# Substitutions in a nanobody designed against a FabA/FabZ dehydratase

The target is the beta-hydroxyacyl-(acyl-carrier-protein) dehydratase FabA/FabZ from Desulfovibrionaceae.

Target sequence: MDLRNHIENSATTLESRDGAYTRSFCFKPDFPGFDGHFPDNPILPGVVQVLLGELSSLIGLSAEYPNKKFTLESVTRCKFLRPVKPDETLCLKFTIKAKELKYITICSLTVNGETAASYQLIFSPKADL

Starting nanobody sequence: EVQLVESGGGLVQPGGSLRLSCAASGFTFTTVSVIGWVRRAPGKGEELVARLYTDSGDTYYADSVKGRFTISADISKNTAYLQMNSLRVEDTAVYYCARLVVDLRRYEVSWIWGQGTLVTVSS

Predicted complex (target, then binder):
Amino acid sequence: MDLRNHIENSATTLESRDGAYTRSFCFKPDFPGFDGHFPDNPILPGVVQVLLGELSSLIGLSAEYPNKKFTLESVTRCKFLRPVKPDETLCLKFTIKAKELKYITICSLTVNGETAASYQLIFSPKADL
Amino acid sequence: EVQLVESGGGLVQPGGSLRLSCAASGFTFTTVSVIGWVRRAPGKGEELVARLYTDSGDTYYADSVKGRFTISADISKNTAYLQMNSLRVEDTAVYYCARLVVDLRRYEVSWIWGQGTLVTVSS
């Protein structure tokens, strides 16, 4: 089973209220995203934490811009502020800013209200053909 | 099998009302983040007229229908609705119930539609 499938199966539905988006995740110790990182001390890799934002941002963008498809171009302002361990509930929050041809999602991940990561994802629309 | 089946379309005069229904089978609306209604008028492309975040209830309406159409869902019946009031000739279209689906093989999120129900608004 692909890692993205495991992420989506562990995720709550995306919620939206007043321009803010939320989604939660809880990864069990056997989640393949921990594999090799690290023996006897599983910590969720930063690249996986960014992937949570990417997949969730695509849902939010597709809901808000139904006639557009999006490609992630870059990740900026990325910070990892505490380790994320198995069985912790991870709360993702993001907002969307649209300027000209760029769509930016401003993302944070928290555990018990404590920031674990923050980053910005910059998307461009694909050509409609 | 996963299906969305629309009903409630028909012929109505301008100023009239219709309520469309969308029955889901093979999945529950509690597992889907977003549902909506898309319409396709003759000679026009597809237009998302309304969408609903299934848990929070947050809604969007296209400007062309705002104030006249209302999207809702009854989770216990696994059914979505579109209440259409003050209908105009321009509302004539096939109406499709839709849900937002993540296609992880293609790294895409897409709207997946039902079979559609025809609404005709004419004198």

Every structure described here, and every gain, loss or lack of change in affinity, is computed rather than measured.

## Step 1: L104P

The L104P variant's predicted affinity for the target falls sharply. In the starting binder, L104 of CDR3 (numbered sequentially along the chain) rests against the target's helical residues R4, N5 and E8. With proline, the binder cannot be placed reliably. Proline restricts the backbone, which this loop may not accommodate in the starting sequence. The starting design remains the running best.

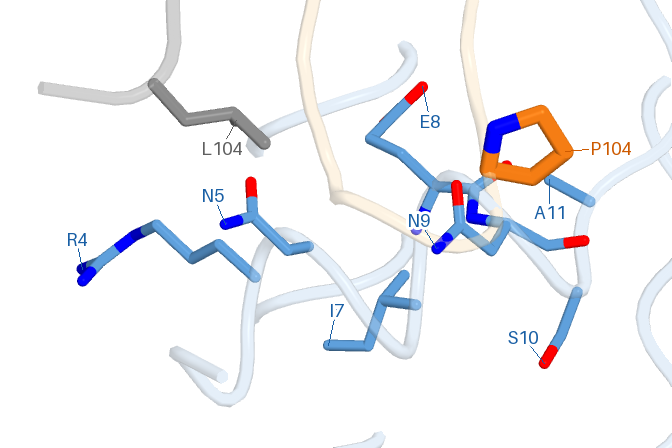
L104P overlaid on the earlier complex near target R4, N5 and E8, with the old side chain gray, the new one orange and target residues blue. Throughout, dashed lines are the polar contacts of just the one model drawn; the text goes by what most predictions agree on, which may be fewer bonds.

## Step 2: T31Q and Y107F

Variant T31Q/Y107F shows a predicted gain in affinity and becomes the running best. In CDR3, Y107 touches and hydrogen-bonds to target R4. F107 gives up the hydrogen bond but lies against target L51, E54, L55 and L58 as well as R4. Removing the hydroxyl plausibly lets the ring settle among these leucines. Position 31 in CDR1 only grazes target T13 before and after, so the contacts point toward Y107F, although neither substitution is tested alone.

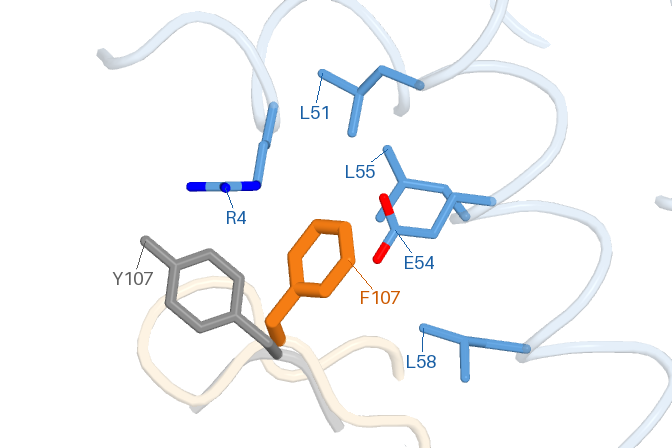
Y107F among target R4, L51, E54, L55 and L58.

## Step 3: S33I and F107K

S33I and F107K together are expected to weaken binding greatly, and both are discarded. S33 in CDR1 touches target T13 and L14 and hydrogen-bonds to the L14 backbone, while binder F107 occupies the leucine-rich patch. The variant yields no dependable complex. Isoleucine lacks serine's hydroxyl, and lysine would bring a positive charge near the leucines and target R4, so either could be responsible.

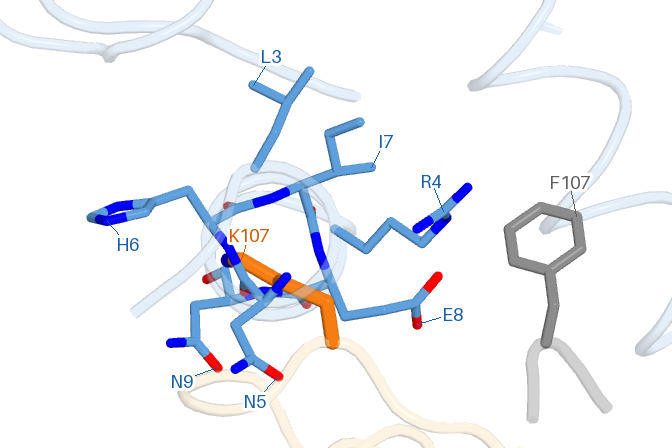
F107K overlaid on the earlier complex near target R4, N5 and E8.

## Step 4: Y53I and L100H

The Y53I/L100H variant's computed affinity drops steeply, leaving the running best unchanged. Y53 in CDR2 contacts target L14, E15, S16 and A63 and hydrogen-bonds to E64. L100 in CDR3 meets target S62 and A63. The new contacts cannot be assigned. Isoleucine removes both ring and hydroxyl, and histidine makes a nonpolar contact more polar, but their effects are not separated here.

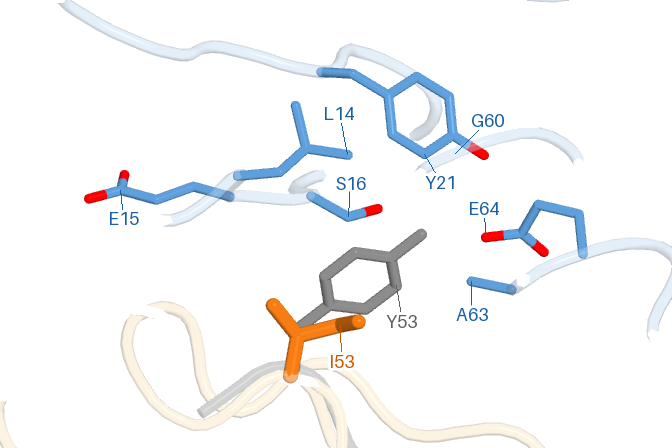
Y53I overlaid on the earlier complex near target L14, E15, S16, A63 and E64.

## Step 5: L104P

Variant L104P, now built on T31Q/Y107F, shows a large predicted gain in affinity and becomes the running best. P104 keeps leucine's contacts with target R4, N5 and E8 and adds target L55. Its binder neighbor R105 gains a backbone hydrogen bond to R4 and a contact with N5. Elsewhere, binder S56 gains a contact with target E15, and binder E108 loses a salt bridge to target K126.

Proline may hold CDR3 in a shape that suits the target helix. The same substitution fares badly in step 1, so its effect appears to depend on the surrounding sequence. One possibility is that nearby F107 seats the loop in a conformation that proline can then stabilize.

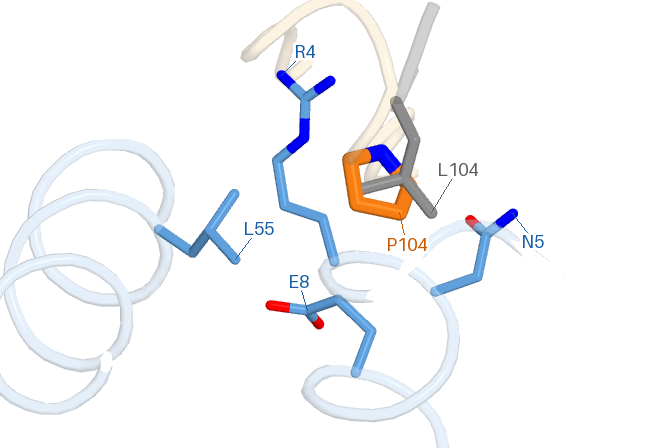
L104P beside target R4, N5, E8 and L55.

## Step 6: V109I

V109I is expected to weaken binding substantially and is not kept. V109 in CDR3 sits against L58, I59 and S62 of a target helix and forms a backbone hydrogen bond to target K69. No trustworthy arrangement emerges with isoleucine. Since it adds just one carbon, the result suggests a snug site with little spare room.

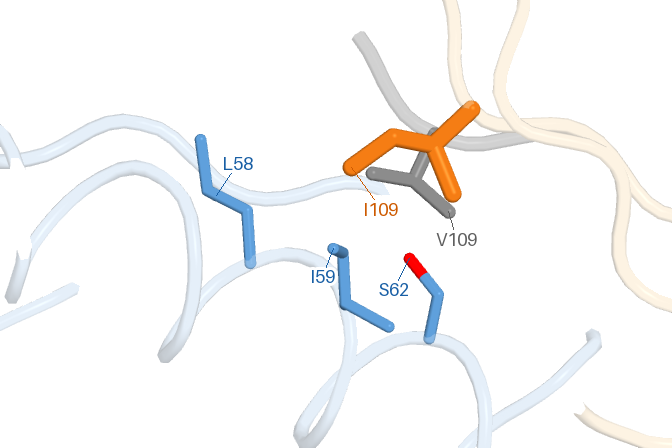
V109I beside target L58, I59 and S62.

## Step 7: P104T and W111F

The P104T/W111F variant's predicted affinity decreases greatly, and the running best stands. Binder P104 contacts target R4, N5, E8 and L55. W111, also in CDR3, lies against target P66 and hydrogen-bonds to the backbone of target S62. The variant's placement is uncertain. Threonine may loosen the loop, and phenylalanine lacks tryptophan's hydrogen-bonding ring NH; either or both could account for the loss.

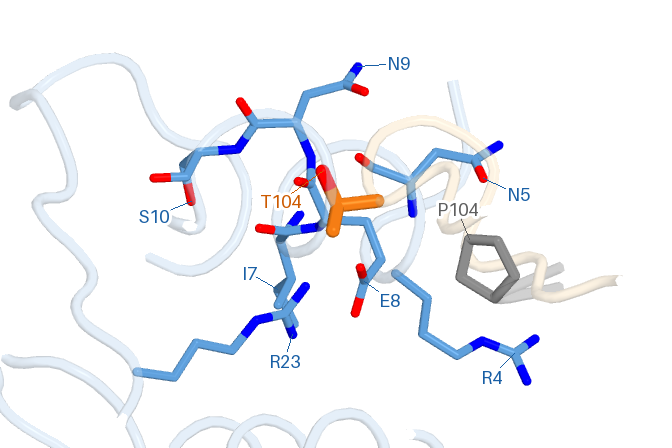
P104T overlaid on the earlier complex near target R4, N5 and E8.

## Step 8: S110A

Variant S110A shows a large computed loss in affinity and is dropped. S110 in CDR3 hydrogen-bonds to K69 in a target loop, whereas the alanine variant has no well-defined bound position. Only a hydroxyl is removed, which suggests that this small polar contact matters.

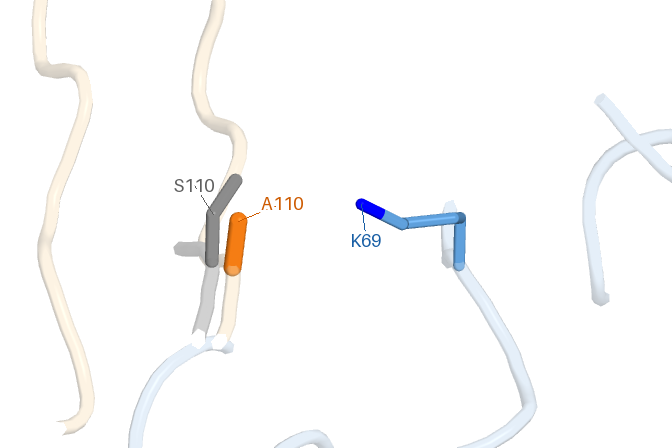
S110A beside target K69.

## Step 9: R51W

R51W is predicted to weaken binding severely and is set aside. R51 in CDR2 forms a salt bridge with target E64, and no reliable complex is obtained with tryptophan. The neutral, bulky ring cannot pair with the carboxylate as arginine does, a likely cause of the loss.

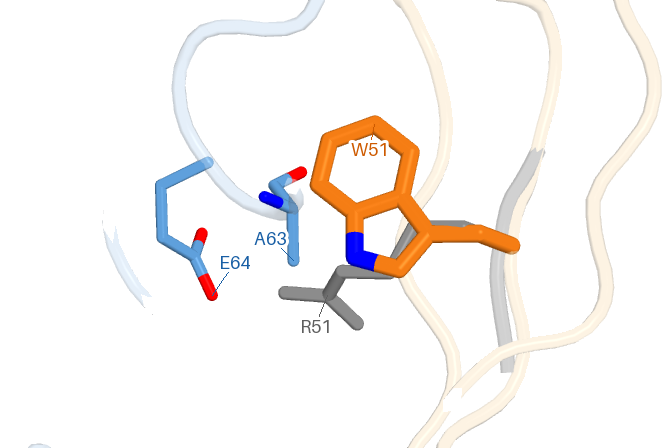
R51W overlaid on the earlier complex near target A63 and E64.

## Step 10: V102N

The V102N variant's modelled affinity falls far below that of the running best, so valine stays. V102 in CDR3 touches target E8 and I59. Asparagine keeps the I59 contact and hydrogen-bonds to E8. Binder F107 and W111 gain contacts with target D2 and A63, respectively, and binder E108 gains a salt bridge to target K69.

However, binder P104 loses its contact with target R4, and binder R105 loses both its backbone hydrogen bond to R4 and its contact with target N5. The loop appears to shift away from this helix, at a cost that the new interactions do not repay.

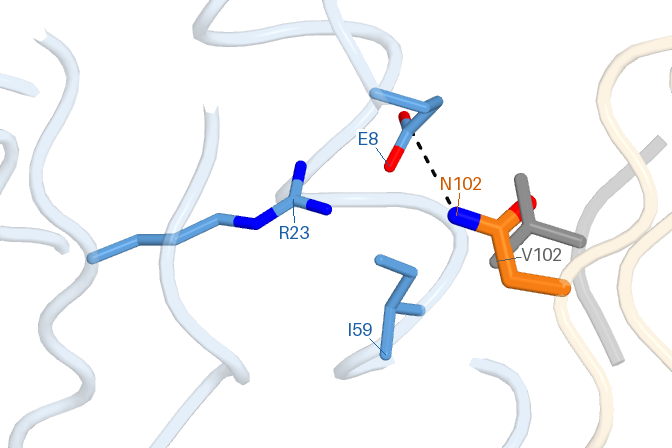
V102N beside target E8, R23 and I59.

## Step 11: T30S

Variant T30S shows a predicted gain in affinity and becomes the running best. Position 30 in CDR1 only brushes target T13, whether threonine or serine. Elsewhere, binder Y53 loses its contact with target E15. These contacts do not explain the improvement.

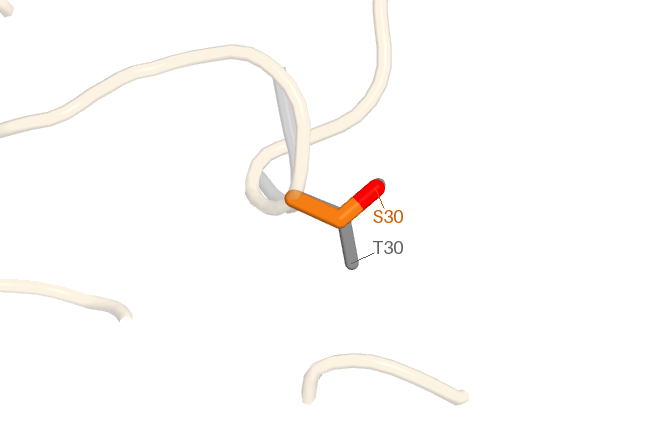
T30S, with no target residue near enough to be drawn.

## Step 12: R51N

R51N is expected to weaken binding greatly and is not carried forward. It removes the arginine that pairs with target E64, and the variant cannot be positioned with any certainty. Asparagine is polar but short and uncharged. Together with R51W, this suggests that the site needs arginine's charge and reach.

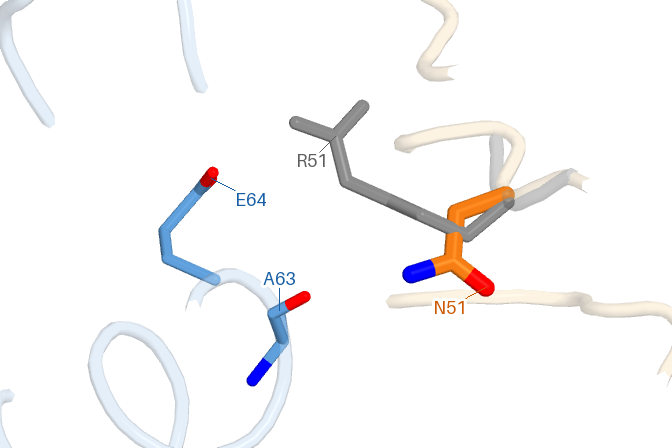
R51N overlaid on the earlier complex near target A63 and E64.

## Step 13: D55E

The D55E variant's predicted affinity is roughly maintained, and the running best keeps aspartate. D55 in CDR2 lies near target E15, which is also negatively charged. The longer glutamate touches E15, and binder Y53 regains its contact with that residue. The like charges remain close, which may be why the added contacts bring no clear benefit.

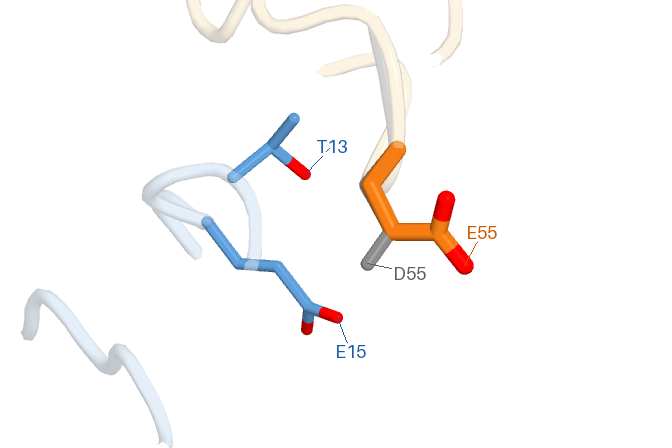
D55E beside target T13 and E15.

## Step 14: V109F

Variant V109F shows a steep predicted loss in affinity and is rejected. Valine fits against target L58, I59 and S62, with a backbone hydrogen bond to K69, whereas phenylalanine leaves the interface unresolved. As with V109I, crowding is a plausible cause, since both replacements are hydrophobic but larger.

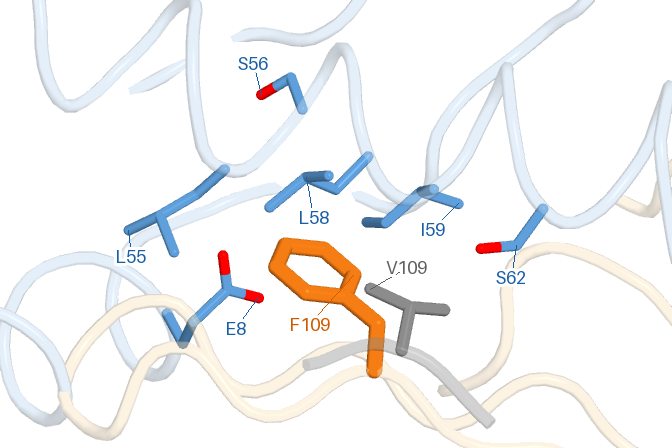
V109F overlaid on the earlier complex near target L55, L58, I59 and S62.

## Step 15: R51W and P104M

R51W with P104M is expected to weaken binding severely, and neither is kept. In the running best, R51 pairs with target E64, while P104 contacts target R4, N5 and E8 and makes a backbone hydrogen bond to R4. The variant gives no credible bound structure. R51W alone causes a large predicted loss in step 9, so this result says little about methionine at 104.

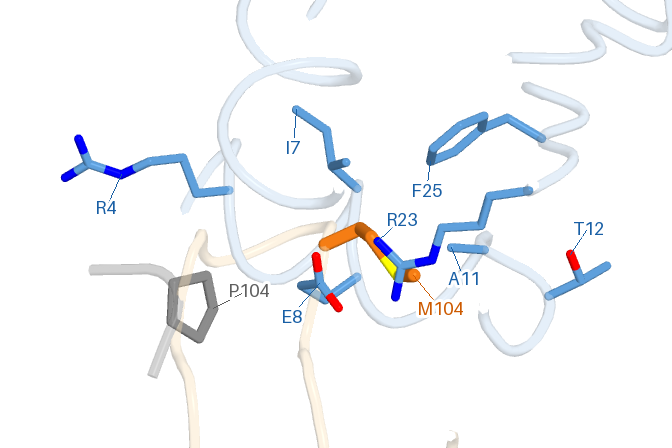
P104M overlaid on the earlier complex near target R4, I7 and E8.

## Step 16: S110W

The S110W variant's computed affinity decreases sharply, so serine is retained. The substitution removes the hydroxyl that hydrogen-bonds to target K69, and the new contacts cannot be established. Both small alanine and large tryptophan fare poorly, making the missing hydroxyl the simplest shared explanation.

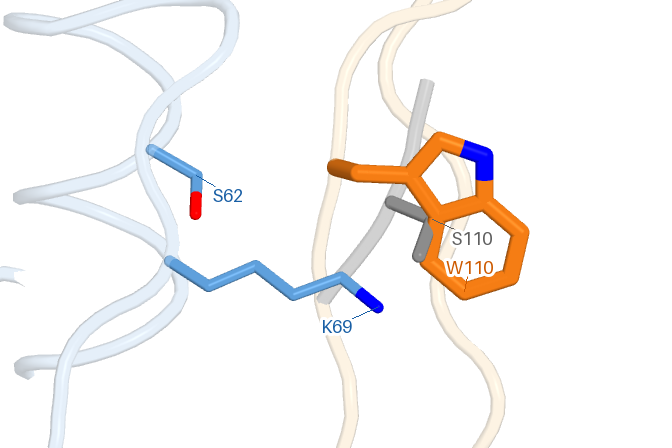
S110W beside target S62 and K69.

## Step 17: Y53A

Variant Y53A shows a large predicted loss in affinity and is discarded. Binder Y53 spans target L14, S16, Y21 and A63 and hydrogen-bonds to E64. With alanine, the binder has no reliable placement. A methyl group probably cannot bridge the target's strand and helix as tyrosine does, and this single substitution supports a role for Y53 that step 4 cannot isolate.

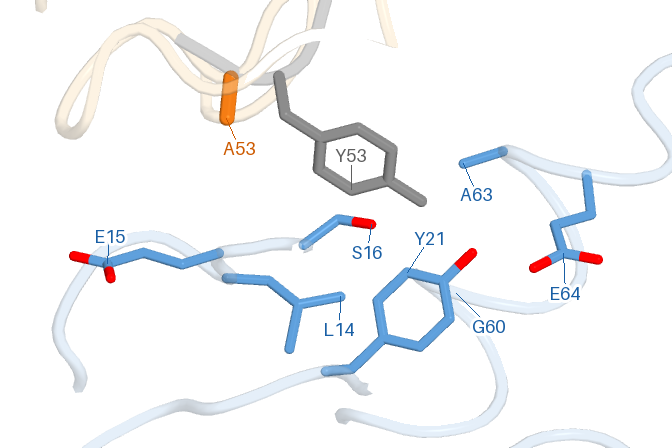
Y53A beside target L14, S16, Y21, A63 and E64.

## Final design and target preferences

The overall best design, reached in step 11, carries T30S, T31Q, L104P and Y107F. Its predicted binding is far better than that of the starting nanobody, and its interface is modelled with confidence.

Final sequence: EVQLVESGGGLVQPGGSLRLSCAASGFTFSQVSVIGWVRRAPGKGEELVARLYTDSGDTYYADSVKGRFTISADISKNTAYLQMNSLRVEDTAVYYCARLVVDPRRFEVSWIWGQGTLVTVSS

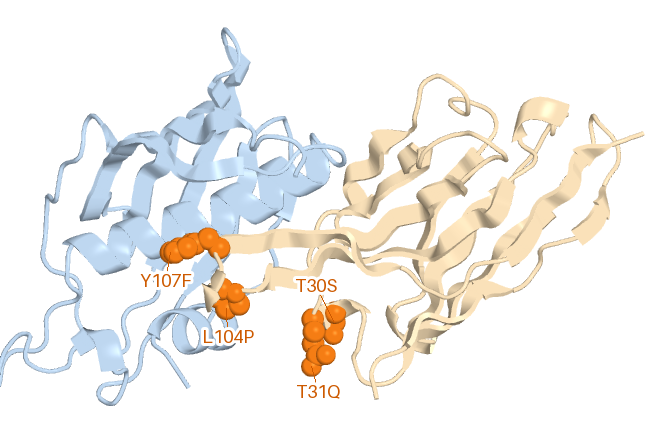
The whole final complex, with the target pale blue, the binder pale orange and side chains that differ from the start as orange spheres.

The predictions favor a CDR3 that fits closely against the target's helices. On the binder, this means phenylalanine at 107 for the leucine-rich patch, compact valines at 102 and 109 beside target I59, and proline at 104, which helps only once T31Q and Y107F are present. Binder L100 and W111 extend this surface, though neither is tested alone, and R105 forms a salt bridge with target D2 in the final model.

Around that surface, the predictions favor a long, positive side chain at binder position 51 for target E64, tyrosine at 53 to bridge strand and helix, and a small hydroxyl-bearing residue at 110 for target K69. Serine is preferred to threonine at binder position 30 for no evident structural reason, while aspartate and glutamate are about equal at 55. The predictions argue against enlarging binder V109, removing the charge of R51, truncating Y53, losing the hydroxyl of S110, or gaining a polar contact at 102 at the expense of the loop's hold on target R4 and N5.